Substitutions in a minibinder against a HIRAN domain-containing protein

The binder covered a patch of strands, loops and helices on a HIRAN domain-containing protein from an unclassified Cryobacterium, a surface where nonpolar side chains lay beside several charged ones.

The target sequence, possibly a single domain of the protein, was: MGFFSRKRTVTFLPNATDTMPVAGVSYRQSAIRGRGIGPFQLMADPGNKFDKNAVAVYQDKRQVGFVPADEAKLWCSLVKKLSKEGTDVWVHGDVRQDGQDRWILLNVPAEDQVRAWLNP

The starting minibinder, 78 residues forming three helices, was: GLTLAEARERVKAELAALYEEHRDALLARLPSDEARRELLAAAQKIIDNVSSDYSGGPISVWVDFKFRQIESVARRLA

All structures were computed, as was every verdict on whether a substitution helped, hurt or left binding alone; nothing was measured. Each mutant was made from the best design so far, called the reference, and compared with it.

I46R, in the binder's second helix, was predicted to bind far better than the starting design. The isoleucine had only grazed target D70, whereas the arginine lay against it, and binder N49 now packed against D70 as well as hydrogen bonding to it. A long, positive side chain probably suited the target's acidic D70 and E71, although no salt bridge from R46 appeared in this model. This mutant became the reference.

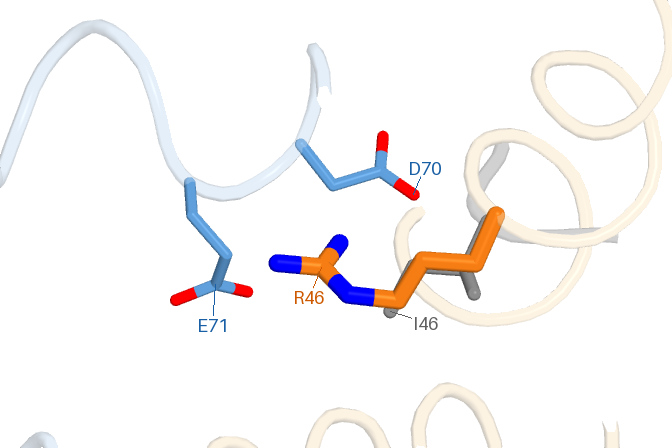
I46R beside target D70 and E71, with the old side chain in gray, the new one in orange and target residues in blue. Dashes in these pictures mark polar contacts in a single prediction; only those that persist from model to model count as bonds in the text.

R46T, at the same position, was predicted to bind worse. Threonine still rested against target D70, so touching that residue was apparently not enough. Like the original isoleucine, it was branched and uncharged, suggesting that arginine's reach or charge made the difference. R46 stayed.

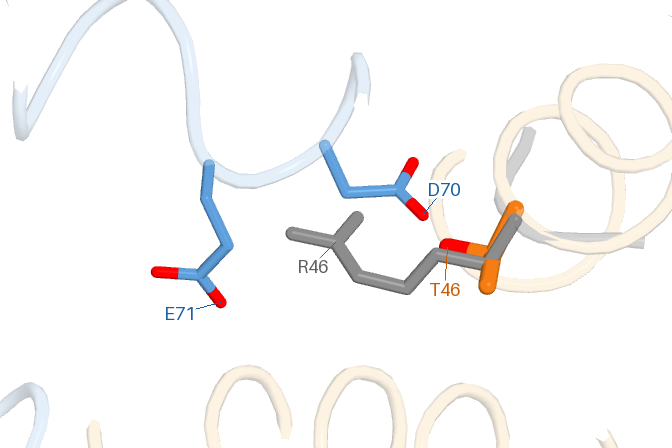
R46T with target D70 and E71.

K45E, one residue earlier in that helix, left predicted binding about the same and was not kept. The lysine had made only marginal contact with target D70, and the glutamate had no lasting partner. The charge reversal was probably tolerated because the side chain could stay clear of the target.

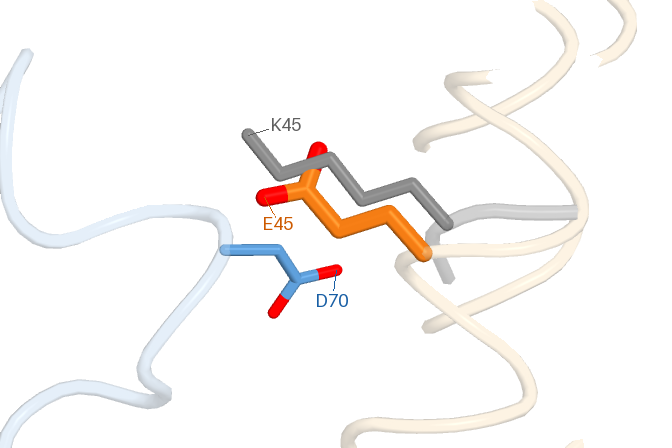
K45E with target D70.

With K66F, in the third helix, the design was predicted to bind worse. The lysine's salt bridge to target D70 gave way to a glancing touch from the ring, and binder N49 lost its hold on D70 too. Binder R46 gained a bridge to D70, but this apparently could not make up for a nonpolar group replacing the carboxylate's original partner.

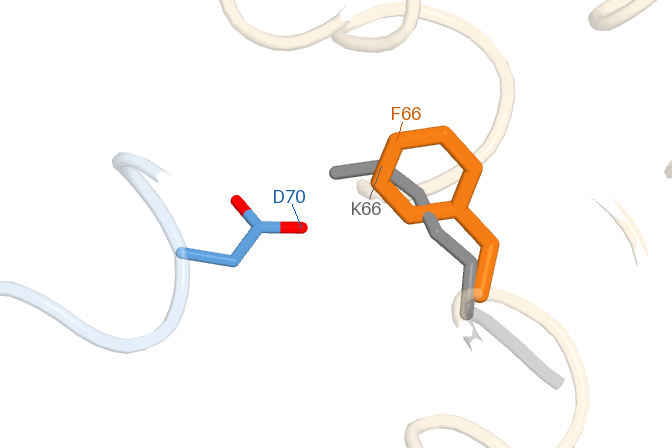
K66F with target D70.

K66E reversed the charge there and was predicted to bind far worse. A carboxylate now sat close to target D70, presumably turning attraction into repulsion. Farther along the helix, binder Q69 came away from target E71, and binder S72 lost its hydrogen bond to target E111. The reference kept its lysine.

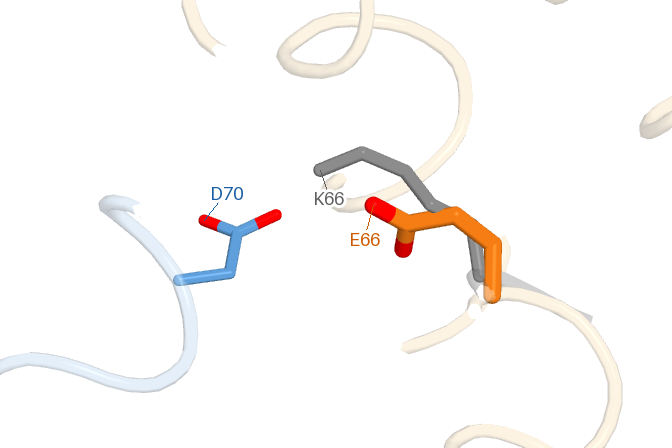
K66E with target D70.

The prediction for D53Y, in the second helix, was far worse binding. The aspartate, despite lying near the like charge of target D70, had fitted against target P68 and A69 and hydrogen bonded to the A69 backbone. Tyrosine touched A69 and D70 but lacked that bond, and binder R46 and N49 both lost contact with D70. A compact backbone partner seemed to be worth more here than relief from repulsion.

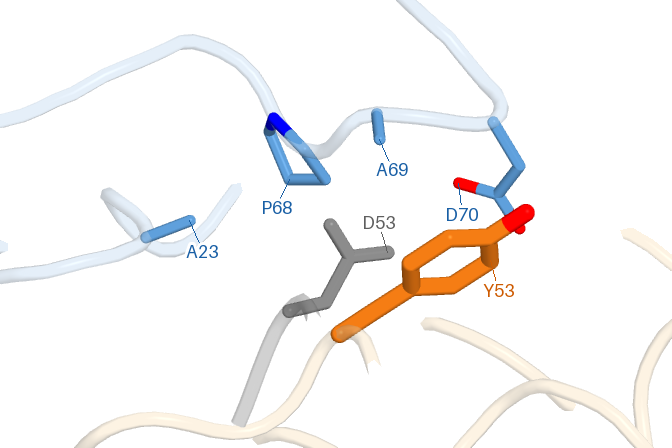
D53Y with target A23, P68, A69 and D70.

R75N, near the end of the third helix, was predicted to bind about as well as the reference. The arginine's salt bridge to target D112 disappeared, and asparagine found nothing in its place. That bridge probably contributed little, as is common for ion pairs at an interface's rim. The reference remained unchanged.

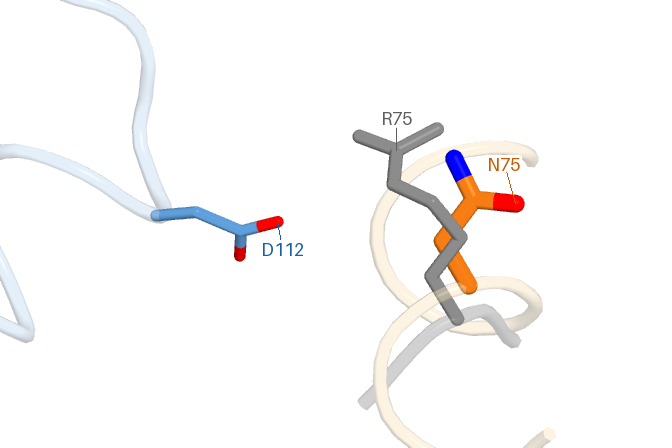
R75N with target D112.

S55Q, in the loop between the second and third helices, gave a mutant predicted to bind worse. Glutamine still lay against target G24 and Y27, and its main chain kept the bonds to target S26. What went missing was serine's hydrogen bonding to the backbone of target G24 and V25, likely because the longer side chain placed its polar end too far out.

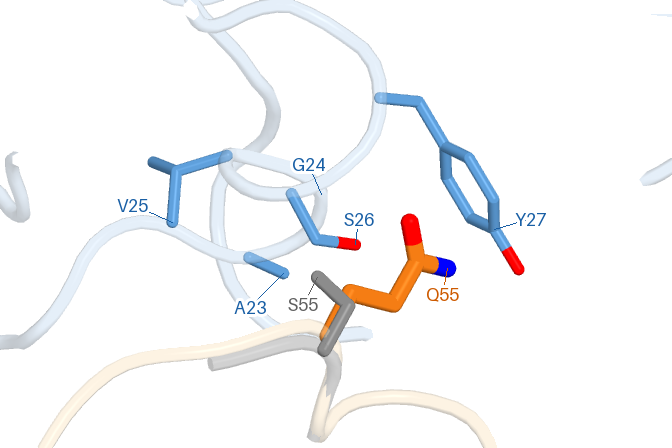
S55Q with target A23, G24, V25, S26 and Y27.

P58M, in the same loop, was predicted to bind far worse. Both residues leaned on target W103, so the local contact did not explain the result. Elsewhere, binder L4 met target Y27 and binder D53 met target G24, while binder R46 and N49 let go of target D70. Proline's rigidity may have held the loop in a shape that seated the second helix.

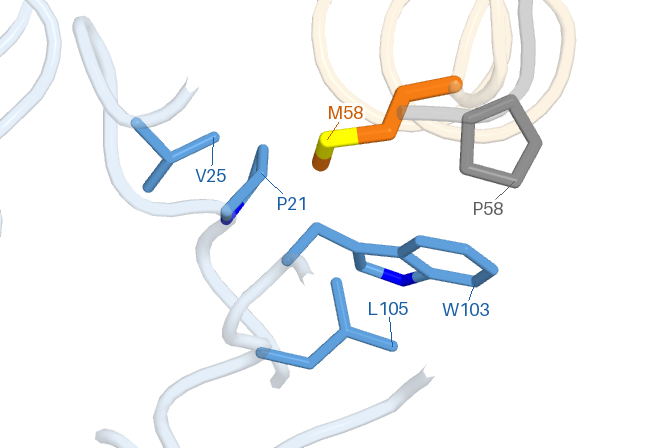
P58M with target P21, V25, W103 and L105.

L4F, in the first helix, made no appreciable difference to predicted binding and was not carried forward. Leucine had just brushed target Y27, while phenylalanine settled against target S26. Binder S55 gained contact with target A23 but lost its main-chain bonds to S26 and its contact with Y27, so the gains and losses may have cancelled.

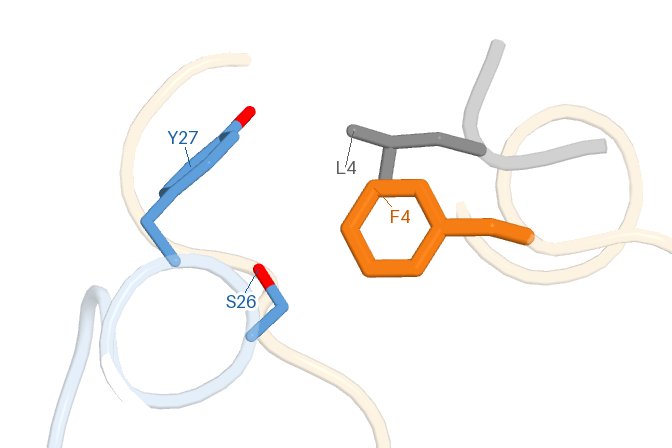
L4F with target S26 and Y27.

Back in the loop, G57F was predicted to bind far worse. Glycine had scarcely reached target W103, and the new ring lay against target P21, V25 and W103. Yet binder R46 and N49 again parted from target D70. Accommodating the ring, or giving up glycine's backbone freedom, probably shifted the binder at a cost greater than the added packing repaid.

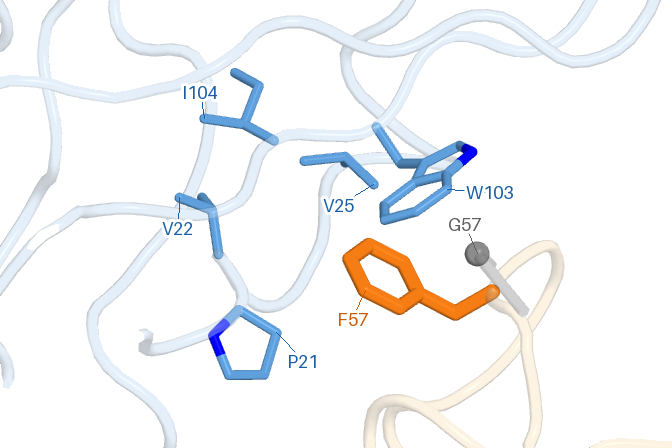
G57F with target P21, V22, V25, W103 and I104.

For Q69I, in the third helix, predicted binding was far worse. Glutamine had rested against target E71, but the mutant could not be placed reliably on the target, leaving no new contacts to interpret. A branched, nonpolar residue may simply have been a poor neighbour for that carboxylate.

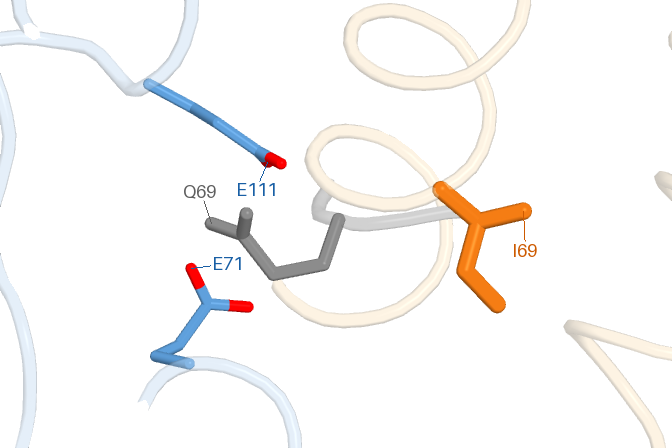
Q69I laid onto the reference's pose, with target E71 and E111.

R36K, in the second helix, was predicted to bind better. Neither residue made a persistent contact with the target, so there was no direct explanation. Farther along the helix, binder K45 and R46 gained salt bridges to target D70 and E71, respectively, while binder R76 lost its bridge to target E111 and binder S55 gave up some contact with target S26 and Y27. The benefit may have come from a subtle change in seating. This mutant, carrying R36K+I46R, became the reference.

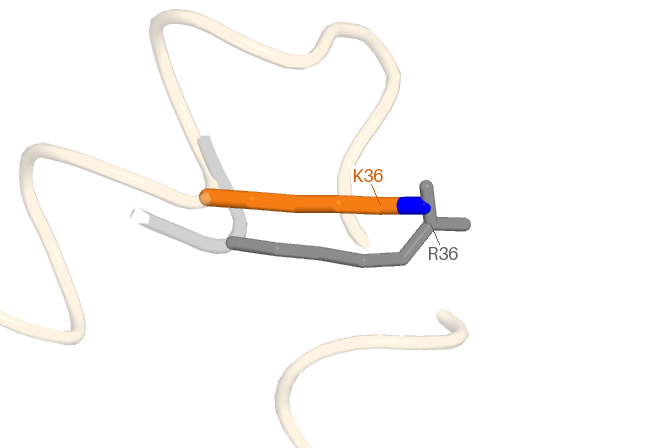
R36K, with no target residue near enough to be drawn.

Against that reference, F65L in the third helix was predicted to bind far worse. Phenylalanine had spanned target T19, M20, P21, P68 and E71, whereas leucine reached only T19 and P21. The newly gained bridges to target D70 and E71 went too, along with the hydrogen bond from binder N49, and fresh contacts elsewhere did not compensate. The broad ring seemed to connect two stretches of the target that leucine could not cover together.

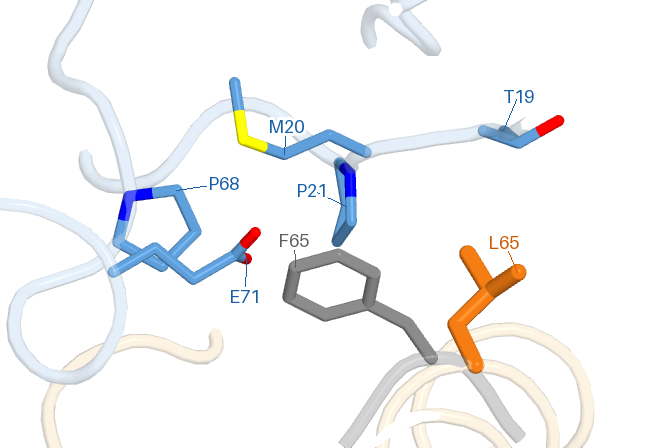
F65L with target T19, M20, P21, P68 and E71.

F65V was likewise predicted to bind far worse. No dependable bound arrangement emerged, so its contacts were unknown. Valine, smaller still than leucine and less suited to a helix, was presumably unable to fill the ring's place. F65 stayed.

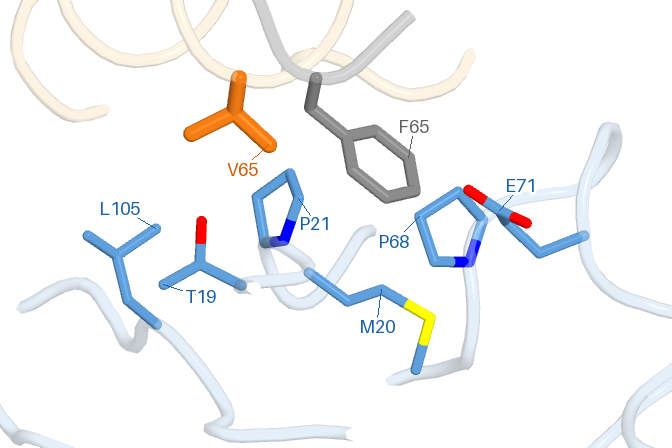
F65V with target T19, M20, P21, P68, E71 and L105.

With K66R, the design was predicted to bind far worse. Lysine in this reference formed salt bridges to both target D70 and E71, and arginine kept them while adding packing against D70. Neither these contacts nor the small changes around binder D53 and S55 accounted for so large a drop. The bulkier head group may have fitted less well; positive charge alone did not appear sufficient.

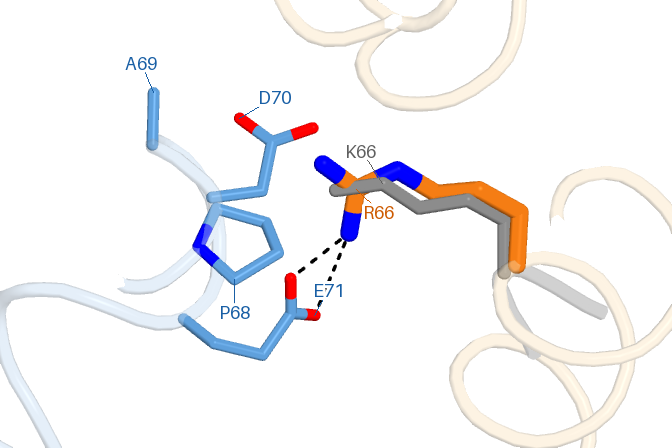
K66R with target P68, A69, D70 and E71.

The best design overall was R36K+I46R, which was predicted to bind far better than the start and had a confidently modelled interface.

Its sequence was: GLTLAEARERVKAELAALYEEHRDALLARLPSDEAKRELLAAAQKRIDNVSSDYSGGPISVWVDFKFRQIESVARRLA

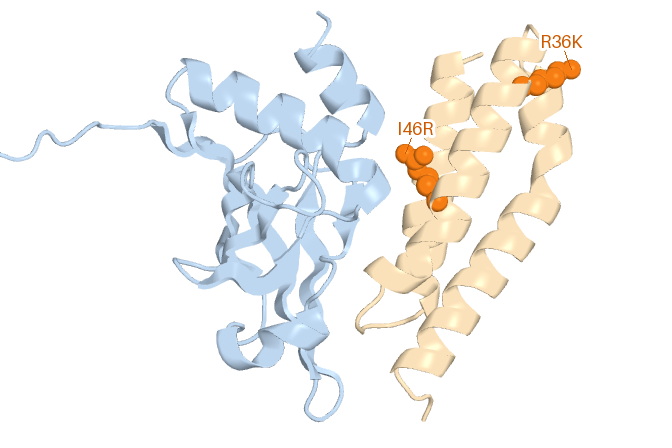
The final complex, with the target in pale blue, the binder in pale orange and the substituted side chains K36 and R46 as orange spheres.

Taken together, the predictions favored a binder that met target D70 and E71 with arginine at 46, lysine specifically at 66 and polar glutamine at 69. Binder N49 was never substituted, but every mutant seen to lose its bond to D70 fared worse. Over target P21 and P68, the preference was for a broad aromatic ring at binder position 65, next to the untested W62. The target's backbone was best served by the binder's short hydrogen-bonding residues D53 and S55, and the loop beside target W103 by glycine at 57 and proline at 58. Lysine was favored at binder position 36 for no clear reason, while positions 4, 45 and 75 each tolerated the substitution tried. The predictions argued against shrinking binder F65, replacing K66 even with arginine, putting a nonpolar branch at 69, or adding bulk in and beside the loop, even where that bulk made new contacts.